# Substitutions in a nanobody designed against CbiX

The target was the cobalamin biosynthesis protein CbiX from Verrucomicrobiota.

Target sequence: MQRKVGVVVFTHGSRVPAGNAPLLRLVEQLRQRLGTDHIEPCFMELGRPPIPAALKKLVRHGCTHIYGYALFLVPGSHLTEDIPFIFAQTLKKHPGVTWEISPALLHDPQMVEFVARHIAPVLGRE

Starting nanobody, numbered sequentially along the chain: QVQLQESGGGLVQAGDSLRLSCTTSGSTFIIGGMGWFRQAPGEEREFGASITSGGSTNYADSVKGRFTISRDNAKNTVYLQMNSLKAEDTAVYYCAAAVRRADGGNVLRLYWGQGTQVTVSS

Computed backbone of the complex, before any changes:
């Protein structure tokens, strides 16, 4: 069977409902930019849909590999404590589906450039 | 590379107790959550219990009250105390751990042991 990759983009979530809208917008933009509908938003705890629902949706659409893109700043005690077990339990009836989860964002060296773009004007620099 | 090794499985009678152990080894990693899954013949591997590095636990409904998970962070070891065993508990028990490098630059997944057989006769 041909490999079919789905993506879940997830974060912890917010008790303030408007605080979850940015993730939904990001995923909508990612679908357009990357030309695929197999990207789903989800929330670990405070928002809808929860991670299990997004994973199941991608499997129903025929995805054989799921990449979890973690919108977390740091490699967390919580990111390494719970989320891999949620993936494994949710996908237990689909042993042919593989998965993995991205590193946290601050590992990415592009974070330096992103933050610098915002700070430089305040310091009076280019 | 992370390696997980289970021990403590065996053949027991219904009502007996068993204690499973699982030790992680390897360099350049930090252990996060640890836990146990089990797989009965002809069935999928299913969650049993997990424990965070801070000691918070989670149990499947089928084992609550009979199984107790614990860990020794200094030894990178997780334990599963199984009391009041039933025939339905017969399975291969797999240890699982989530790990990361100190720099946080690795993808996250569960690492698994080879499994230890637990057989409960009536």

All structures and binding changes here came from computational predictions for each variant, and none was measured.

## Design 1: S53T/G54D/N58R

The first design made three substitutions in the binder's CDR2. Ser53 had hydrogen-bonded to target Glu81 through both backbone and side chain, while Gly54 and Asn58 had no consistent partner.

The predicted effect of S53T/G54D/N58R on affinity was beneficial, and it became the current lead. Thr53 kept the hydrogen bonds and also packed against target Glu81, while Asp54 and Arg58 just reached target His78 and Asp82, respectively. Elsewhere, binder Glu46 gained a salt bridge to target Lys92, and binder Gly33 lost its backbone hydrogen bonds to target Thr80 and Glu81. Threonine's extra methyl and a positive charge near an acidic patch may both have helped, but their effects were not separated.

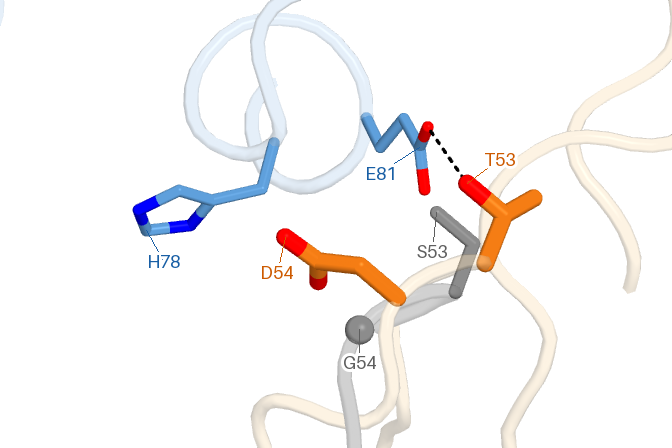
S53T and G54D beside target His78 and Glu81, with old side chains in gray, new ones in orange and target residues in blue. Dashes in these pictures mark polar contacts in a single prediction; the text follows the consensus of the predictions, so the two can differ.

## Design 2: G33D/G35Y/S50N

These binder positions all faced target Phe85. In CDR1, Gly33 and Gly35 had brushed it, with Gly33 also grazing target Glu81, and Ser50 of CDR2 had rested against it.

The G33D/G35Y/S50N variant was predicted to engage the target far less strongly than the current lead did. No reliable complex emerged. Larger side chains may have crowded the target helix, and Asp33 would have brought negative charge toward an acidic surface.

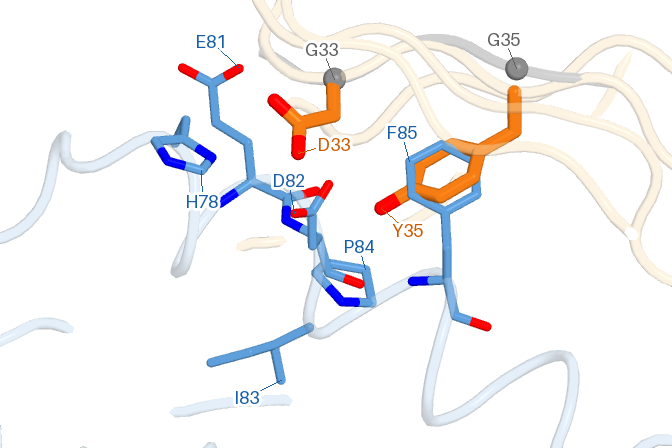
G35Y and G33D overlaid on the earlier design's pose, near target Glu81, Asp82, Pro84 and Phe85.

## Design 3: G104F/L110K

Both substitutions fell in CDR3. Binder Gly104 had only skimmed target His107, whereas Leu110 had nestled against target Pro84, Phe85 and Trp99.

For G104F/L110K, binding was expected to be much weaker than the current lead's. The binder could not be placed with confidence. Putting a charged lysine into a hydrophobic patch was the likelier cause, though Phe104 could have contributed.

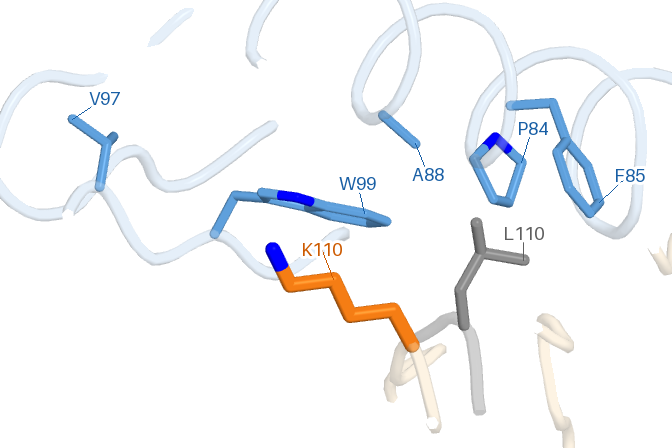
L110K among target Pro84, Phe85, Ala88, Val97 and Trp99.

## Design 4: G35F/G104F/V107L

This design enlarged one CDR1 residue and two in CDR3. Gly35 and Gly104 had lightly touched target Phe85 and His107, respectively, and binder Val107 had lain against Glu100 and Ile101 on a target strand.

Against the current lead, the variant's computed affinity was far lower. Phe35 did pack against target Pro84 and Phe85, but Phe104 found no lasting partner, and Leu107 shifted to target Tyr67. In the framework, Glu46 lost its salt bridge to target Lys92, and Phe47 lost its hold on target Gln89. A ring at position 35 may have wedged the framework away, so added local packing need not mean a better overall fit.

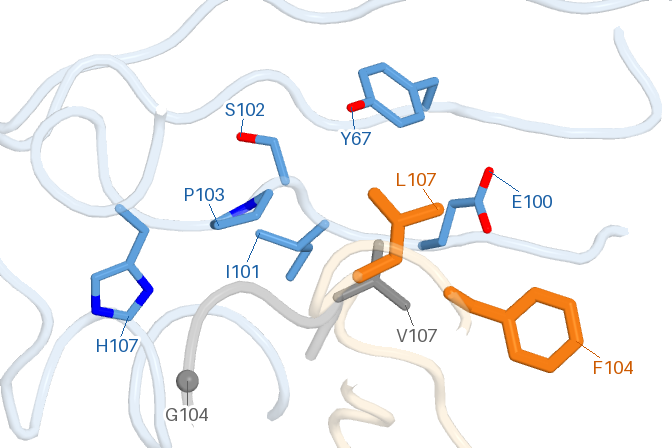
V107L and G104F with target Tyr67, Glu100, Ile101, Pro103 and His107.

## Design 5: G35E/T53F/N106E

Each CDR received one substitution. Gly35 had sat at the edge of target Phe85, Thr53 had hydrogen-bonded to and packed against target Glu81, and Asn106 had grazed target Pro103.

When G35E/T53F/N106E was assessed, it was predicted to underperform the current lead by a wide margin. There was no dependable pose to inspect. Phenylalanine lacks the hydroxyl that Thr53 offered target Glu81, and Glu35 would have put bulk and charge beside an aromatic ring, so either might have been responsible.

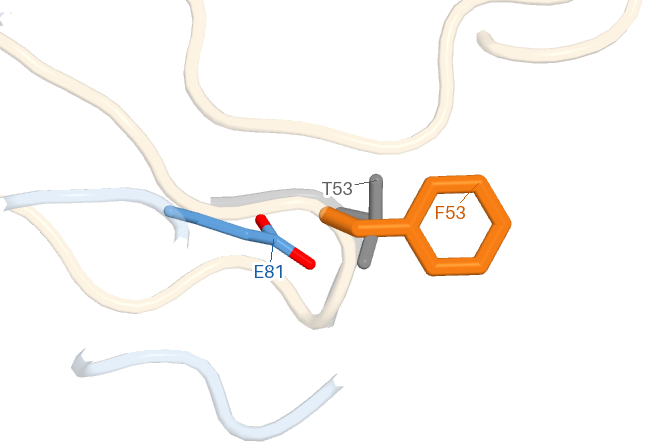
T53F next to target Glu81, superimposed on the earlier design's pose.

## Design 6: S56T

This substitution added a methyl group to Ser56 in CDR2, which had made only glancing contact with target His78.

The S56T variant was predicted to bind the target about as well as the current lead, and it was not carried forward. Thr56 touched that histidine just as lightly, suggesting that the methyl had room but little to pack against.

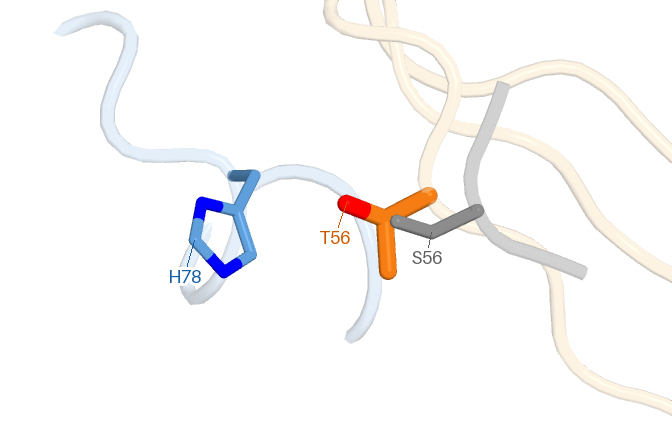
S56T beside target His78.

## Design 7: A98K/R109N

This pair added a positive charge at one CDR3 position and removed one at another. Ala98 had packed against target Pro84, and Arg109 had formed a salt bridge with target Glu100.

The modelled effect of A98K/R109N on affinity was severely detrimental relative to the current lead. The prediction did not settle on a binding mode. Lysine was probably too long and polar for alanine's place, and asparagine could not supply arginine's charge, but the blame could not be divided.

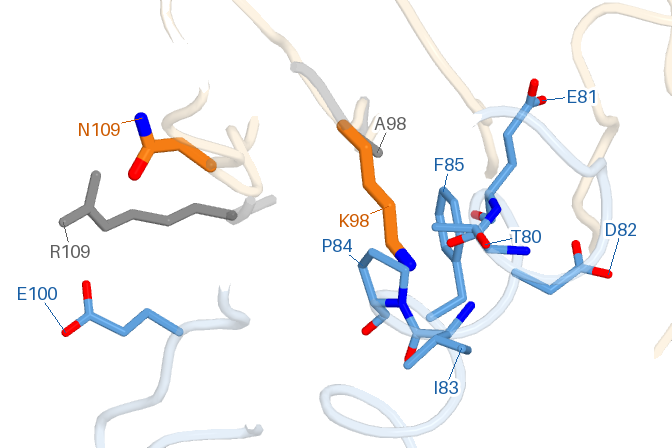
A98K and R109N laid onto the earlier design's pose, with target Thr80 through Phe85 and Glu100.

## Design 8: S50D/R109Y

Here CDR2 Ser50, which had leaned on target Phe85, became aspartate. CDR3 Arg109, the salt-bridge partner of target Glu100, became tyrosine.

In the prediction, the S50D/R109Y variant engaged the target much less strongly than the current lead did. Its placement was too uncertain to read contacts from. A carboxylate near target Phe85 and Asp82 would plausibly be both desolvated and repelled, and tyrosine could not replace the ion pair.

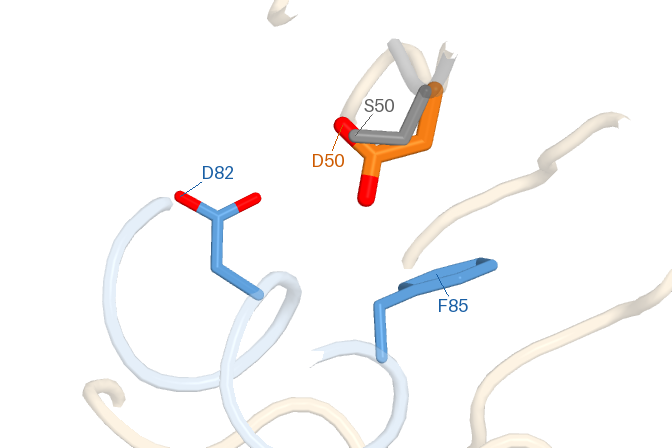
S50D near target Asp82 and Phe85, overlaid on the earlier design's pose.

## Design 9: G33D

G33D now appeared alone. The CDR1 glycine had been in faint contact with target Glu81 and Phe85.

For this variant, the expected binding was far weaker than the current lead's. Asp33 packed against both residues, but its charge sat close to those of target Glu81 and Asp82. Binder Thr53 lost its hydrogen bonds to target Glu81, and binder Glu46 lost its salt bridge to target Lys92. Repulsion between like charges probably disturbed the neighboring CDR2 contacts.

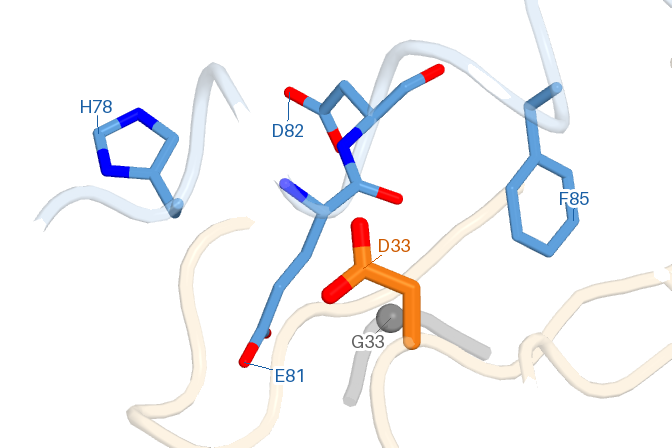
G33D with target His78, Glu81, Asp82 and Phe85.

## Design 10: G35Y

The only substitution was tyrosine for CDR1 Gly35, which had just reached target Phe85.

Predicted affinity for G35Y was much lower than for the current lead, and no trustworthy pose was found. Every variant with tyrosine, phenylalanine or glutamate here had fared badly, and this one isolated the position. The simplest reading was that glycine left room for the target helix.

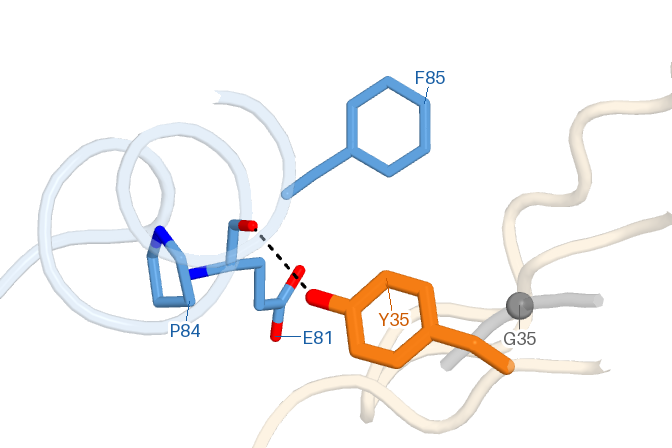
G35Y facing target Glu81, Pro84 and Phe85.

## Design 11: L110Q

Binder Leu110, which had packed against target Pro84, Phe85 and Trp99, was exchanged for a glutamine of roughly similar size.

Assessed alone, L110Q fell far short of the current lead in predicted binding. The complex could not be modelled reliably. As with lysine at this position, a polar end group seemed poorly suited to a surface made of proline and aromatic rings.

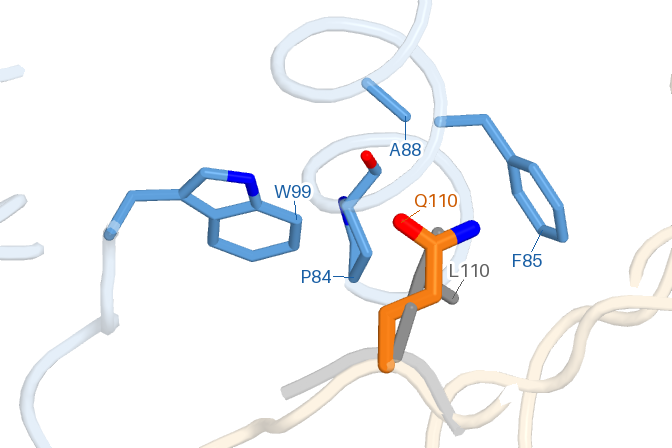
L110Q among target Pro84, Phe85, Ala88 and Trp99.

## Design 12: G33M/R109Y

Methionine replaced binder Gly33, which had brushed target Glu81 and Phe85. Tyrosine replaced binder Arg109, which had paired with target Glu100.

The G33M/R109Y variant was predicted to bind the target far worse than the current lead, again without a well-defined pose. Because methionine is uncharged, size alone may have been a problem at position 33, although losing arginine's salt bridge could also have explained the result.

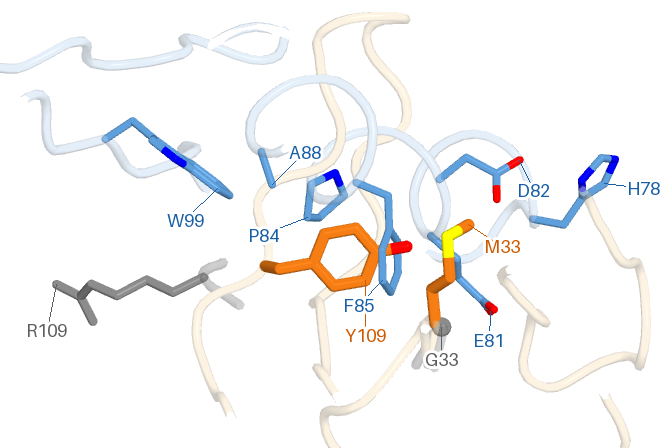
G33M and R109Y superimposed on the earlier design's pose, with target residues including Glu81, Phe85 and Trp99.

## Design 13: V107I

This substitution added one carbon to Val107 in CDR3, which had rested on target Glu100 and Ile101.

The computed effect of V107I on affinity was beneficial, and it became the current lead, on top of S53T/G54D/N58R. Ile107 kept valine's contacts and also reached target Tyr67 and Pro103. Binder Arg100 gained a hydrogen bond to the backbone of target Ser102, and the backbone of binder Gly33 regained one to target Glu81. Isoleucine likely covered more surface while preserving valine's beta-branching, which suits an extended backbone.

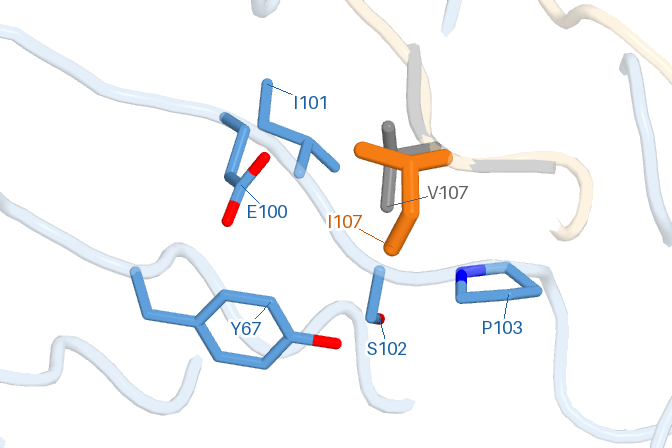
V107I against target Tyr67 and Glu100 through Pro103.

## Design 14: T53S/N106G/R109K

Three binder side chains were shortened. Thr53 had packed against and hydrogen-bonded to target Glu81, Asn106 had skimmed target Pro103 and His107, and Arg109 had held the salt bridge to target Glu100.

The T53S/N106G/R109K variant was modelled as engaging the target less strongly than the current lead did. Ser53 kept the hydrogen bonds without the packing, Gly106 grazed target Ser102 and Pro103, and Lys109 scarcely reached target Glu100. Some contacts appeared elsewhere, but binder Arg100 and Ile107 lost theirs with target Ser102 and Pro103, respectively. Lysine's shorter reach and the missing threonine methyl were both plausible causes.

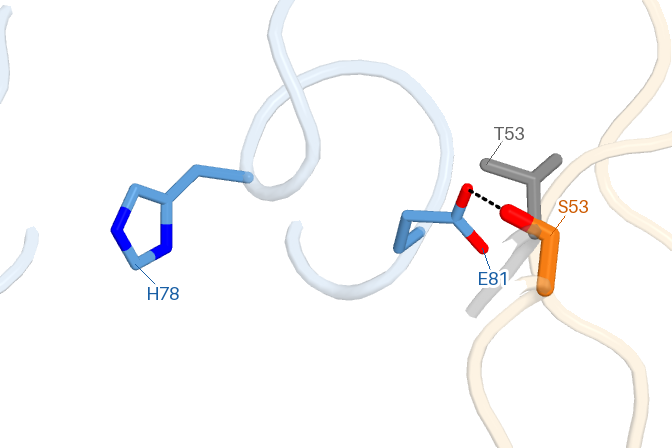
T53S beside target His78 and Glu81.

## Design 15: T53S/D54G/I107L

Two CDR2 positions reverted to their starting residues, and CDR3 Ile107 became leucine. In the current lead, Thr53 held target Glu81, Asp54 packed against and hydrogen-bonded to target His78, and Ile107 spanned target Tyr67, Glu100, Ile101 and Pro103.

For T53S/D54G/I107L, binding was expected to be much weaker than the current lead's. Ser53 retained only the hydrogen bonds, Gly54 made no stable contact, and Leu107 kept just target Tyr67 and Glu100. Binder Arg100 again lost its bond to target Ser102. Losses in both loops probably added up, with leucine's differently placed branch fitting the strand less well.

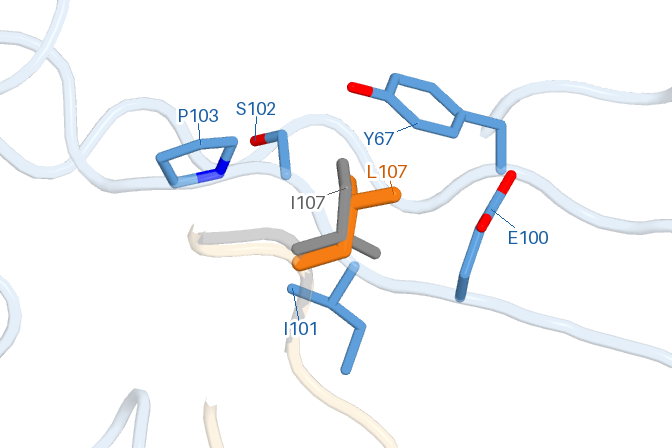
I107L with target Tyr67 and Glu100 through Pro103.

## Design 16: N106W/I107W

Adjacent CDR3 residues became tryptophans. Asn106 had lightly touched target Pro103 and His107, while Ile107 had covered target Tyr67, Glu100, Ile101 and Pro103.

Compared with the current lead, the variant's predicted affinity was far lower. Trp106 packed against target Pro103 and His107, but Trp107 merely brushed target Glu100 and Ile101. Binder Glu46, Phe47 and Arg100 lost contacts with target Lys92, Phe85 and Ser102, respectively. The indole at position 107 was perhaps too large to seat, shifting the binder as a whole.

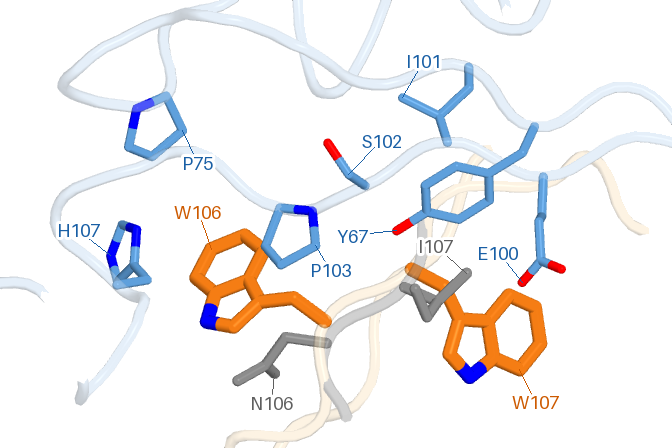
I107W and N106W near target Tyr67, Glu100, Ile101, Pro103 and His107.

## Design 17: L110I

Binder Leu110, still lying against target Pro84, Phe85 and Trp99, was replaced by its isomer isoleucine.

On assessment, L110I was predicted to underperform the current lead. Ile110 touched the same residues, so the contacts did not explain the drop. The penalty was milder than with glutamine, suggesting that hydrophobicity mattered most and that shape also counted.

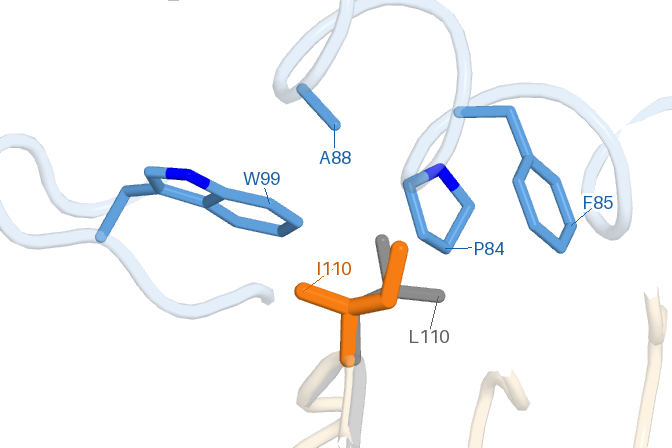
L110I among target Pro84, Phe85, Ala88 and Trp99.

## Design 18: A98G/N106G

Two CDR3 residues became glycine. Ala98 had rested against target Pro84, and Asn106 had made marginal contact with target Pro103 and His107.

The A98G/N106G variant was predicted to bind the target better than the current lead, and both substitutions were kept. Gly98 had no persistent contact, Gly106 only grazed target Ser102 and Pro103, and binder Thr52 gained packing against target His78. Those contacts hardly explained the gain. The glycines may have let CDR3 settle more comfortably, but neither was tested alone.

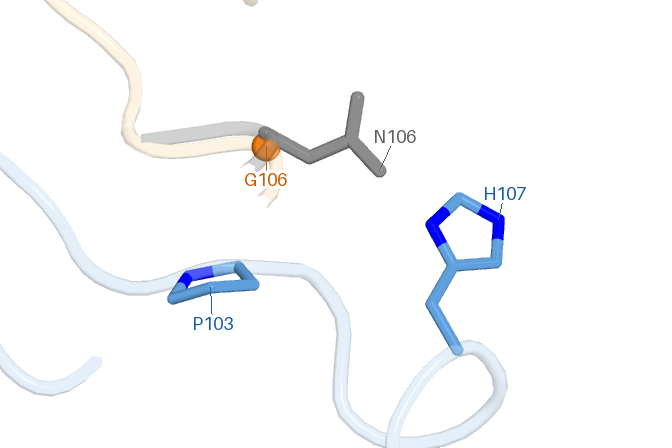
N106G beside target Pro103 and His107.

## What the predictions favored

Design 18 was the best overall, carrying S53T/G54D/N58R/A98G/N106G/V107I. Its predicted binding was far better than the starting nanobody's, and its interface was modelled with confidence.

Final sequence: QVQLQESGGGLVQAGDSLRLSCTTSGSTFIIGGMGWFRQAPGEEREFGASITTDGSTRYADSVKGRFTISRDNAKNTVYLQMNSLKAEDTAVYYCAAGVRRADGGGILRLYWGQGTQVTVSS

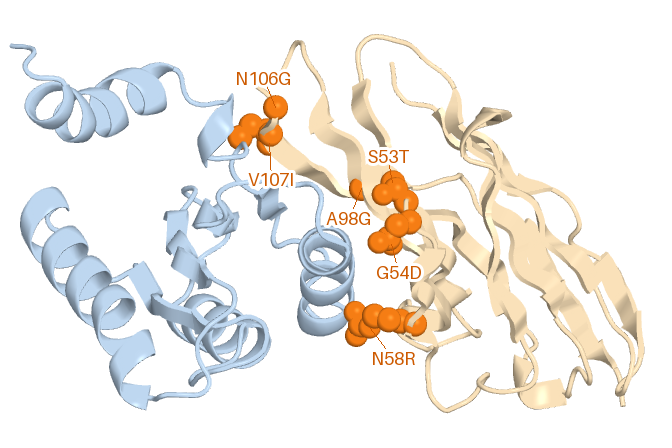
The final complex, with the target in pale blue, the binder in pale orange and side chains that differ from the start as orange spheres.

At the acidic end of the target helix, the predictions favored complementary polar groups in CDR2. Binder Thr53 hydrogen-bonded to target Glu81, Arg58 formed a salt bridge with target Asp82, and Thr52 and Ser56 rested on target His78. Farther along, framework Phe37, Phe47 and Trp112 covered target Phe85, Ala88 and Gln89, while framework Glu44 and Glu46 met target Lys92.

In CDR3, they favored aliphatic side chains of particular shapes: leucine at 110 against target Pro84, Phe85 and Trp99, and isoleucine at 107 against target Tyr67, Glu100 and Pro103. Between these, binder Leu108 paired backbone to backbone with target Ile101, and Arg109 bridged to target Glu100. Every variant that replaced Arg109 fared worse, though always alongside other substitutions. Glycines at binder positions 98 and 106 were favored as a pair.

The clearest things to avoid in the binder, by these predictions, were aspartate at 33, a large side chain at 35 and a polar residue at 110. Combined substitutions also argued, less directly, against replacing Ser50 or putting leucine or tryptophan at 107. Overall, the predictions favored leaving room for the target helix and making small adjustments to the fit around it.